Binding notes: a nanobody against archaeal SRP19

The binder covers a mostly helical face of the signal recognition particle 19 kDa protein (SRP19) from Candidatus Bathyarchaeota archaeon, along with nearby loops and the edge of a strand. This surface mixes a small greasy patch with many lysines and arginines and a few acidic residues. The binder is a nanobody, a single antibody domain that makes most of its contacts through three loops, CDR1 to CDR3. Poses and effects on binding alike are computed, never measured at the bench. Residue numbers simply count along each chain as shown.

Target sequence: MGLKRPNRQIIWPSNIDSTKTRLQGRKIPLPRAIRQPSLKEVVEAARALELDPQPTEKAAKPGTTWDKTGYIEIKKTGSKIQTLKGIAGEVAKIRQRQIPPPPIQAKKR

Starting nanobody: EVQLVESGGGVVQPGGSLRLSCVASRILDDDSTFAWYRQTPGNQRDWLATIIGIDSRNYADSVKGRFTVSRDNAKNTVYLQMNSLRPEDTALYYCRDHGYDYWGQGTLVTVSS

A model of the two together, with the target as the first chain:
């Protein structure tokens, strides 16, 4: 676990993970959470939101030392909860882009 | 298809202010994320500001302190308030609904004495 820096904050995948309890680190409501988000997905989401992620792999959150997911350090931009909801939403959109769409009509009539 | 329409651009003198608007074709909720970018000819689009949900706002260093992003969900609109404008802020300004490939057509801002 790294030290916090001014204007930066630590985000763990468990913070948005629907398979984790709040004691295990989840900080957003279950309907907004993501099932088993990977560190890679969290990095990609934070980068897309321009949060300047700096990942550290294979670290475990204090209190859940068995769960070595790693974490990211990002810019502080507002409340942590709102930022986590934004990251979760972006992970969901990343997952949707990985599903090939059916052939699409290019224009609505 | 999600559409975004930017407006509020124009010609302004250095030191002046403009407020850009971005009207979305979908209903905005408290969890959506929007961003503003700008582009000059021959260059890639530069990120300027993002609003994540209600209260999380992030700015590029070049505009921090001068630009403010905000939203009014009742009007399906995102705003960019631009103060202390400089000639180097001259560009075509775009908003983006985050996670989609759609951009608006842009609104031109010219800062010229």
């Amino acid at each position: 676990m790294g030290l916090k820096r001014p204007n930066r904050q630590i985000i763990w995948p468990s913070n948005i993970d629907s398979t984790k309890t709040r004691l295990q680190g989840r900080k957003i409501p279950l309907p907004r959470a993501i099932r088993q988000p990977s560190l890679k997905e969290v990095v990609e989401a934070a980068r897309a939101l321009e949060l300047d992620p700096q990942p550290t792999e294979k670290a475990a959150k204090p209190g859940t030392t068995w769960d070595k997911t790693g974490y990211i350090e990002i810019k502080k931009t507002g409340s942590k909860i709102q930022t986590l909801k934004g990251i979760a939403g972006e992970v969901a959109k990343i997952r949707q882009r990985q599903i090939p769409p059916p052939p699409i009509q290019a224009k609505k009539r | 298809e999600v559409q975004l329409v930017e407006s509020g651009g124009g010609v302004v003198q250095p030191g002046g202010s403009l407020r850009l608007s971005c009207v979305a074709s979908r209903i905005l909720d408290d969890d959506s994320t929007f961003a503003w970018y700008r582009q000059t000819p021959g260059n890639q689009r530069d990120w300027l500001a993002t609003i994540i949900g209600i209260d999380s706002r992030n700015y590029a260093d070049s505009v921090k302190g001068r630009f403010t992003v905000s939203r009014d969900n009742a009007k399906n609109t995102v705003y960019l308030q631009m103060n202390s404008l400089r000639p180097e802020d001259t560009a075509l300004y775009y908003c983006r609904d985050h996670g989609y490939d759609y951009w608006g057509q842009g609104t031109l801002v010219t800062v010229s004495s």

In the starting model, CDR1 places the binder's Asp31 against the target's Arg32 and its Thr33 against the target's Leu49. In CDR2, the binder's Ile52 sits on the target's Leu49 and Leu51, while Ser56, Arg57 and Asn58 hydrogen-bond around the target's Thr77, Thr83 and Glu50. In CDR3, the binder's His98 reaches the target's Ala48, Leu49, Glu90 and Lys93. This is the first working design; each mutant below is compared with the working design of the moment.

The first mutant carries S56Q in CDR2. It is predicted to weaken binding greatly, so the working design stays. Ser56 hydrogen-bonds to the target's Thr77 and Thr83; with Gln56 the model no longer finds a reliable docked position. Glutamine is also polar but much longer, so lack of room is a likely reason.

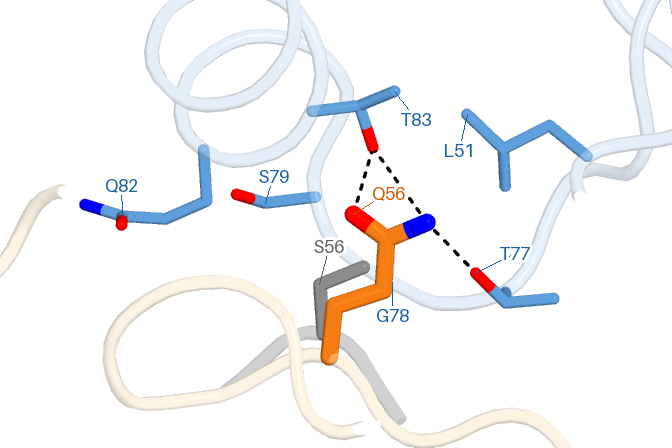
Close-up of S56Q, with the old side chain gray, the new one orange, and target residues including Thr77, Ser79 and Thr83 blue. Each close-up shows one of several predicted models, with close polar atoms joined by dashes; the text goes by what most predictions agree on, which may be fewer bonds.

The next substitution is T33S, in CDR1. Predicted affinity is far lower, and the working design is kept. Thr33 rests on the target's Leu49, whereas the Ser33 model gives no dependable pose. Serine lacks threonine's methyl group, which may cost some greasy contact, though that is a small change for so large an effect.

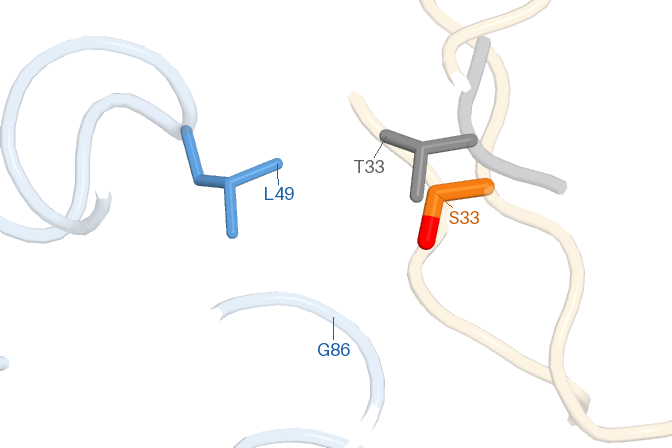
Close-up of T33S beside the target's Leu49 and Gly86.

I52R changes the middle of CDR2, and it is predicted to weaken binding severely; the substitution is dropped. Ile52 lies on the target's Leu49 and Leu51. Arg52 leaves the docking unresolved, probably because a long, charged side chain suits this greasy spot poorly.

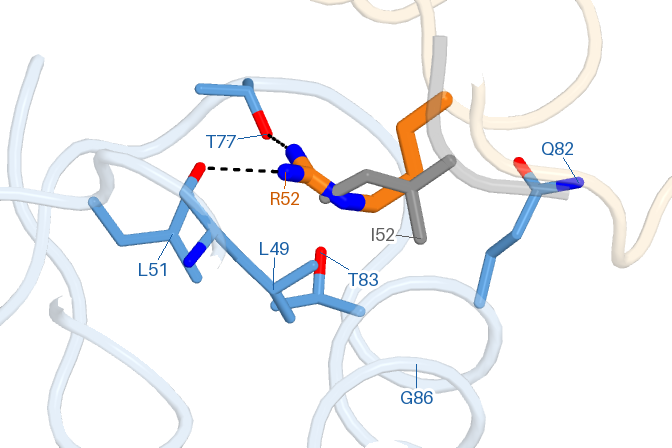
Close-up of I52R, with the target's Leu49, Leu51, Gln82 and nearby residues.

At the same position, I52V is a much gentler change. Predicted affinity is again far lower, and Ile52 stays. The valine is just as greasy but one carbon shorter, and the model loses its confident placement. The likely inference is that the side chain must fill the space by the target's leucines as well as be nonpolar.

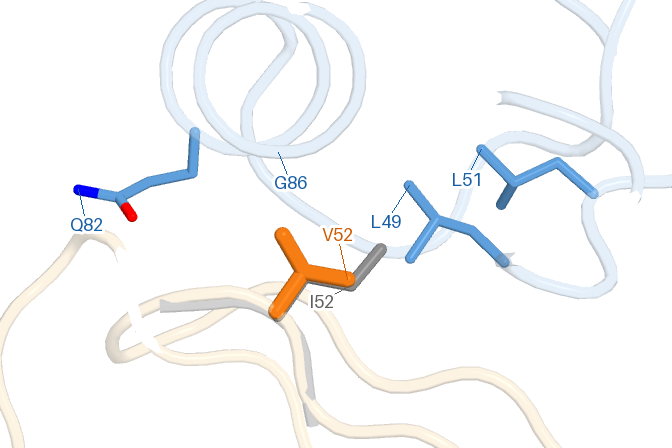
Close-up of I52V, with the target's Leu49, Leu51, Gln82 and Gly86.

D30N removes a negative charge from CDR1. Binding is predicted to be about unchanged, so the working design does not move. Asp30 only skirts the target's Gln82, and Asn30 does the same, which fits the flat result. Elsewhere, the binder's Asp101 gains salt bridges with the target's Lys93 and Arg97, while Ile52 loses its contact with the target's Leu51.

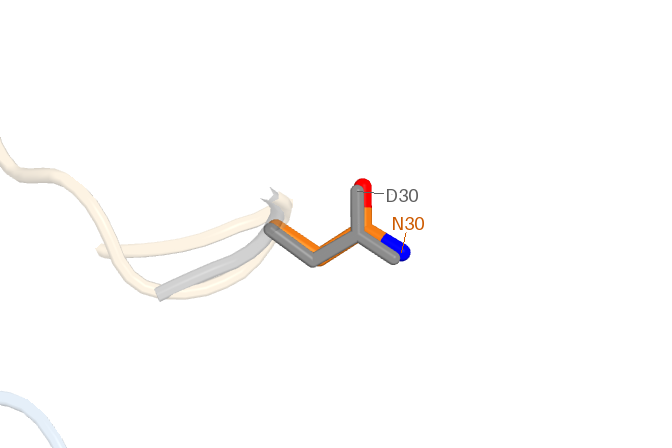
Close-up of D30N, where no target residue is close enough to be drawn.

G99F puts a large aromatic ring into CDR3. Predicted affinity is level with the working design, which remains in place. Gly99 offers a backbone hydrogen bond to the target's Arg97; Phe99 gives that up and merely comes near the target's Lys93. The binder's Thr33 and Asp55 also lose contacts, with the target's Leu49 and Gln82. These losses do not show why the prediction holds steady.

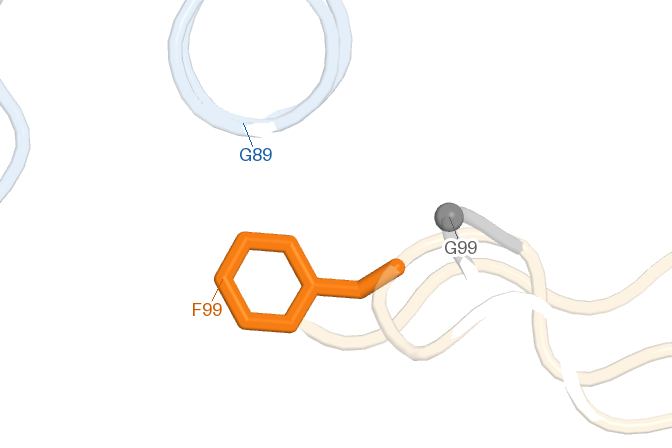
Close-up of G99F, with the old binder laid onto the new pose and the target's Gly89 drawn.

G53K adds a long, positive side chain to CDR2. It is predicted to weaken binding by a wide margin, and Gly53 is retained. The glycine lies at the fringe of the target's Gln82, and the lysine version does not dock convincingly. Bulk is one plausible problem; positive charge near the target's Lys85 is another.

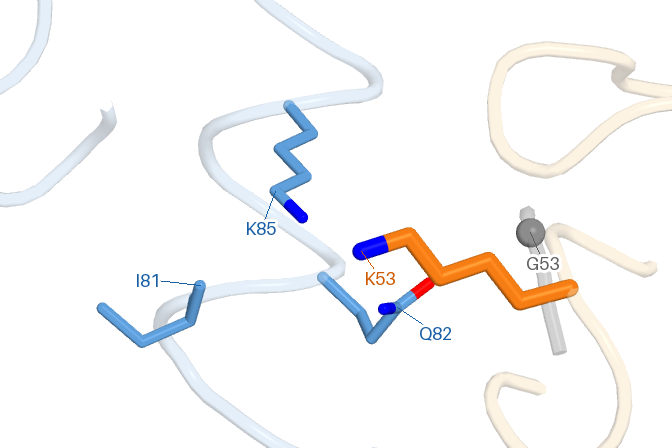
Close-up of G53K, with the mutant laid onto the earlier design's pose near the target's Ile81, Gln82 and Lys85.

Y100F takes the hydroxyl off a CDR3 tyrosine. Binding is predicted to be essentially the same, and the working design carries on. Neither Tyr100 nor Phe100 holds a steady contact with the target, so a small effect is unsurprising. Contacts shift elsewhere: the binder's Asp101 gains a salt bridge with the target's Lys93, while His98 and Thr33 lose their packing on the target's Leu49.

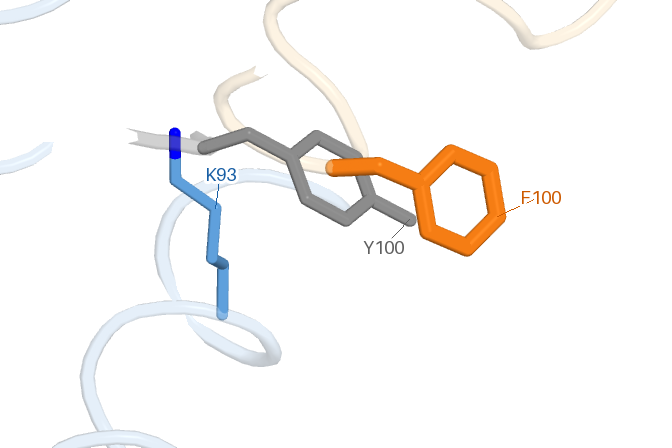
Close-up of Y100F, with the target's Lys93.

G53R returns to the CDR2 glycine. Predicted affinity is far lower, so the substitution is not kept. As with lysine, the modelled complex loses its reliable pose. Arginine is likewise long and positive, so this mutant cannot separate the effect of size from that of charge near the target's Arg32 and Lys85.

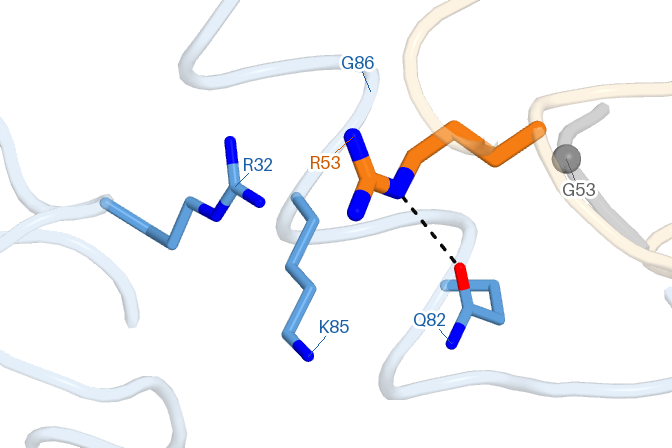
Close-up of G53R, with the target's Arg32, Gln82, Lys85 and Gly86.

N58D swaps a neutral amide for an acid of nearly the same size, late in CDR2. It is predicted to weaken binding greatly, and Asn58 remains. The asparagine side chain hydrogen-bonds to the backbone of the target's Glu50 and rests on Thr77; Asp58 yields no trustworthy pose. An added negative charge beside the target's acidic Glu50 is a possible cause.

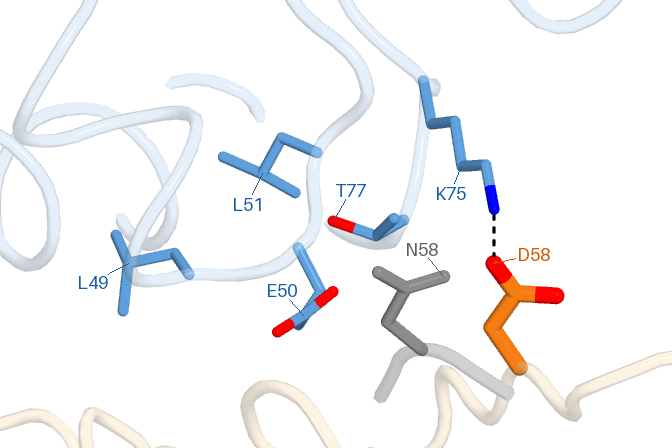
Close-up of N58D, with target residues including Glu50, Lys75 and Thr77.

H98R alters the CDR3 histidine. Predicted affinity is higher, and Arg98 is carried forward in a new working design. His98 hydrogen-bonds to the target's Glu90 and to the backbone of Ala48, and packs on Ala48 and Leu49. Arg98 trades these for a salt bridge with Glu90, while its backbone still hydrogen-bonds to the target's Lys93. Pairing opposite charges probably helps, enough to outweigh having Lys93's like charge close by. The binder's Asn58 also gains a hydrogen bond to the backbone of the target's Leu49, though Thr33 and Ile52 lose some greasy contact.

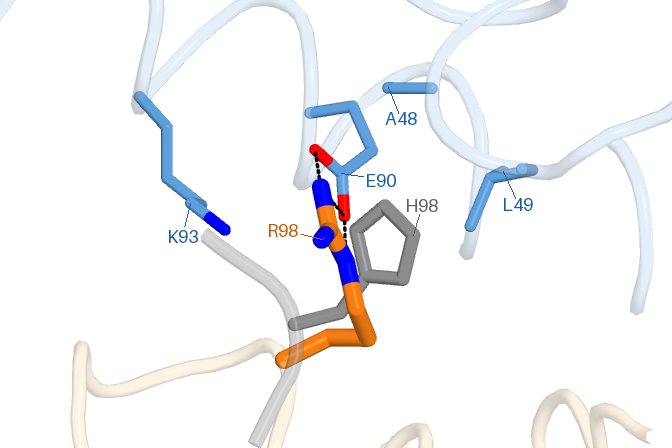
Close-up of H98R, with the target's Ala48, Leu49, Glu90 and Lys93.

D55V, now on the Arg98 design, replaces a CDR2 acid with a greasy residue. Binding is predicted to stay about the same, and Asp55 is kept. Its side chain hydrogen-bonds to the target's Ser79, through both side chain and backbone; Val55 cannot, and instead has a backbone hydrogen bond to the target's Gln82. The binder's Ser56 shifts too, giving up the target's Thr77 and Thr83 as hydrogen-bond partners for Ser79 and Gln82. These exchanges may roughly cancel.

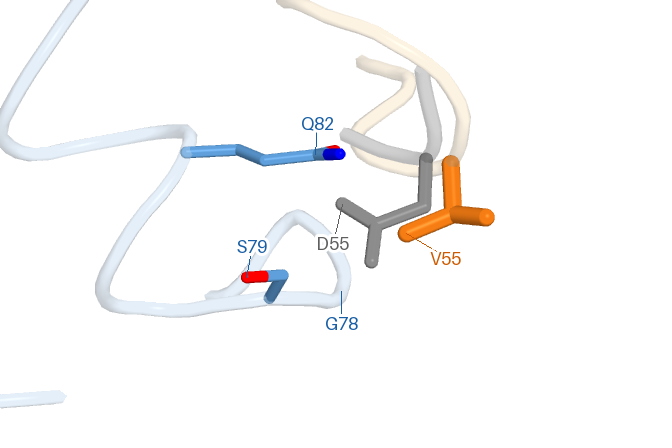
Close-up of D55V, with the target's Gly78, Ser79 and Gln82.

S56A trims the neighboring CDR2 serine to a methyl group. It is predicted to strengthen binding, and Ala56 joins Arg98 in the working design. Ser56 hydrogen-bonds to the target's Thr77 and Thr83; Ala56 only brushes past them, along with Ser79 and Gln82. The gain despite lost bonds suggests that a small, nonpolar side chain suits this tight spot, perhaps by avoiding the cost of burying a polar group. The binder's Asn58 also moves from the target's Thr77 to Lys75.

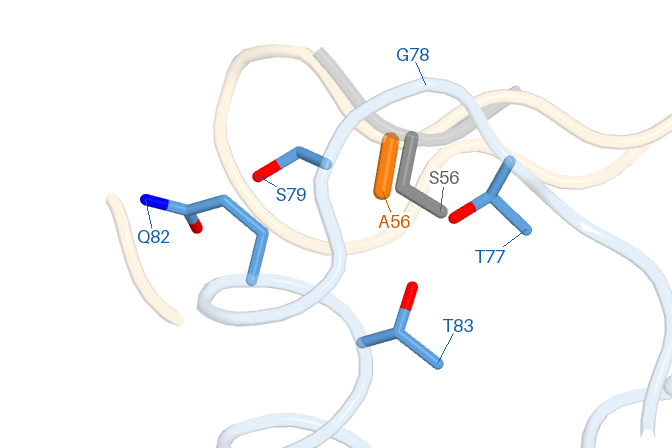
Close-up of S56A, with target residues including Thr77, Ser79, Gln82 and Thr83.

G99N gives the CDR3 glycine a short, polar side chain. Predicted affinity is higher, and Asn99 is added to the working design alongside Arg98 and Ala56. Both Gly99 and Asn99 lie only at the margin of the target's Lys93, so direct contact explains little. The binder's Asp101 gains a salt bridge with Lys93, which may contribute, but the same bridge appears in mutants with no predicted gain.

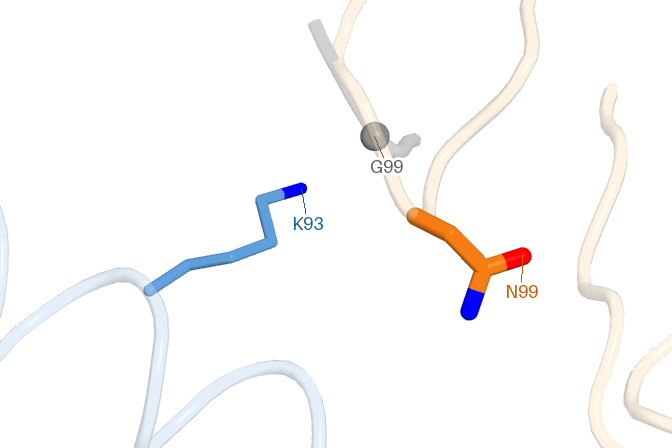
Close-up of G99N, with the target's Lys93.

D31Y exchanges a CDR1 acid for an aromatic ring. Binding is predicted to be no different overall, and Asp31 stays. The aspartate both touches and forms a salt bridge with the target's Arg32; Tyr31 loses the charge pairing but lies across Arg32 and Lys85. Broader contact may make up for the missing charge.

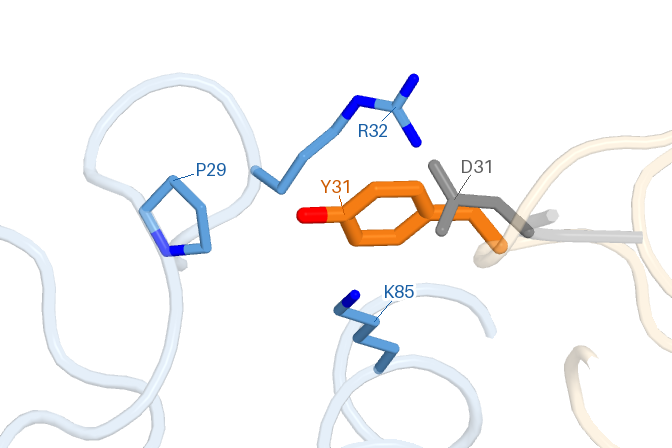
Close-up of D31Y, with the target's Pro29, Arg32 and Lys85.

T33I enlarges the CDR1 threonine into a greasier residue. Predicted affinity is about equal, so Thr33 is retained. Thr33 now only grazes the target's Leu49, while Ile33 packs on it. The binder's Arg98 also gains a hydrogen bond to the backbone of the target's Ala48. The contacts look better, yet they do not explain why the prediction fails to follow.

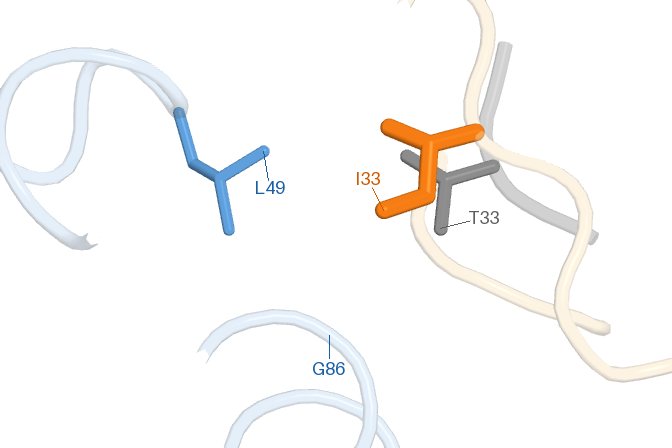
Close-up of T33I, with the target's Leu49 and Gly86.

D31T puts a small neutral residue in place of the CDR1 acid. It is predicted to leave binding much as it was, and the working design is unchanged. Thr31 still touches the target's Arg32 but cannot form a salt bridge. The binder's neighboring Asp30 now pairs with the target's Arg32 and Lys85, which plausibly offsets the loss.

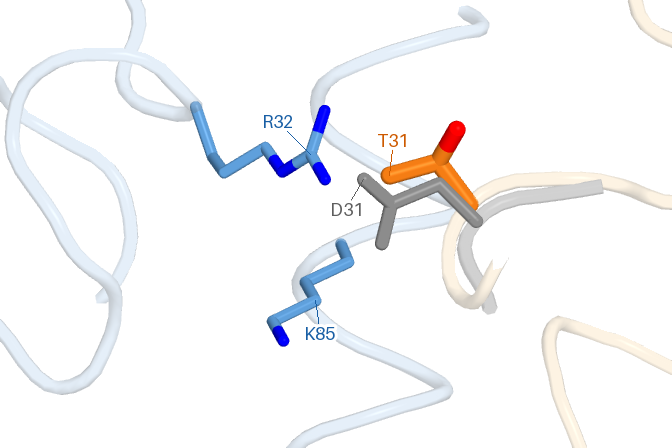
Close-up of D31T, with the target's Arg32 and Lys85.

I52V comes up again, this time alongside Arg98, Ala56 and Asn99. It is predicted to weaken binding greatly, and Ile52 is kept. Here Val52 does appear in a modelled pose, but it only grazes the target's Leu49, Gln82 and Gly86, where Ile52 sits firmly on Leu49. New contacts from the binder's Asn58 to the target's Leu49 and Thr77 do not compensate. The shorter side chain probably leaves the greasy contact underfilled.

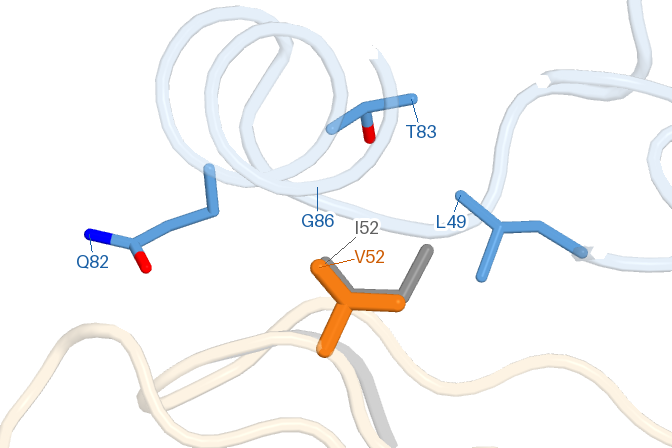
Close-up of I52V in the later working design, with the target's Leu49, Gln82, Thr83 and Gly86.

S32A removes a hydroxyl from CDR1. Binding is predicted to be about the same, and Ser32 stays. Neither side chain keeps a steady contact with the target, in line with the flat result, although the binder's Ile52 gains a contact with the target's Thr83.

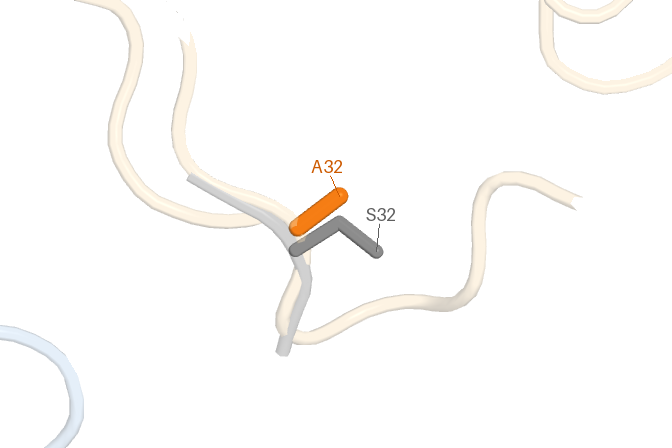
Close-up of S32A, where no target residue is close enough to be drawn.

The best design overall therefore carries H98R, S56A and G99N, and its predicted affinity is far higher than that of the starting nanobody.

Best design: EVQLVESGGGVVQPGGSLRLSCVASRILDDDSTFAWYRQTPGNQRDWLATIIGIDARNYADSVKGRFTVSRDNAKNTVYLQMNSLRPEDTALYYCRDRNYDYWGQGTLVTVSS

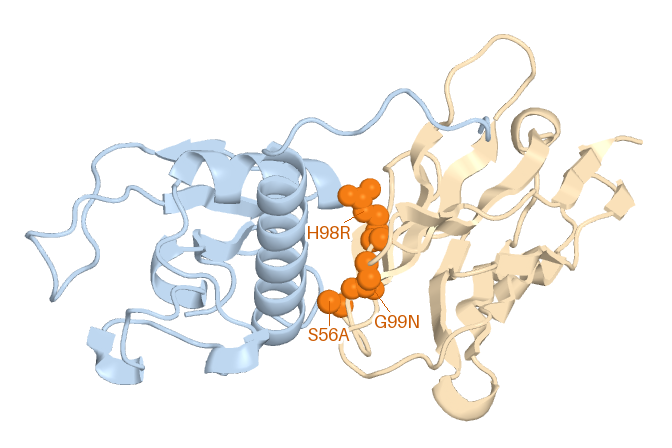
The whole complex, target pale blue and binder pale orange, with the side chains that differ from the start as orange spheres.

For this target, the predictions favor a binder that fills the greasy patch exactly and meets the surrounding charges with opposite ones. Position 52 calls for isoleucine, seated on the target's Leu49; valine is predicted to be too short, and arginine fares just as badly. Position 98 favors arginine, paired with the target's Glu90. Position 56 favors a small side chain: alanine is predicted to beat serine, and long glutamine does badly. Position 58 favors asparagine near the target's Glu50 and Lys75, not aspartate. Position 53 is best left as glycine, with long, positive side chains avoided. Position 99 accepts phenylalanine and is predicted to gain from asparagine, for reasons the contacts leave open. At position 33, serine does badly while isoleucine matches threonine, so contact with Leu49 is only part of the story. Position 31 is more forgiving, since aspartate, tyrosine and threonine all come out alike, and an acid nearby can still answer the target's Arg32. The single substitutions tried at positions 30, 32, 55 and 100 bring no predicted benefit.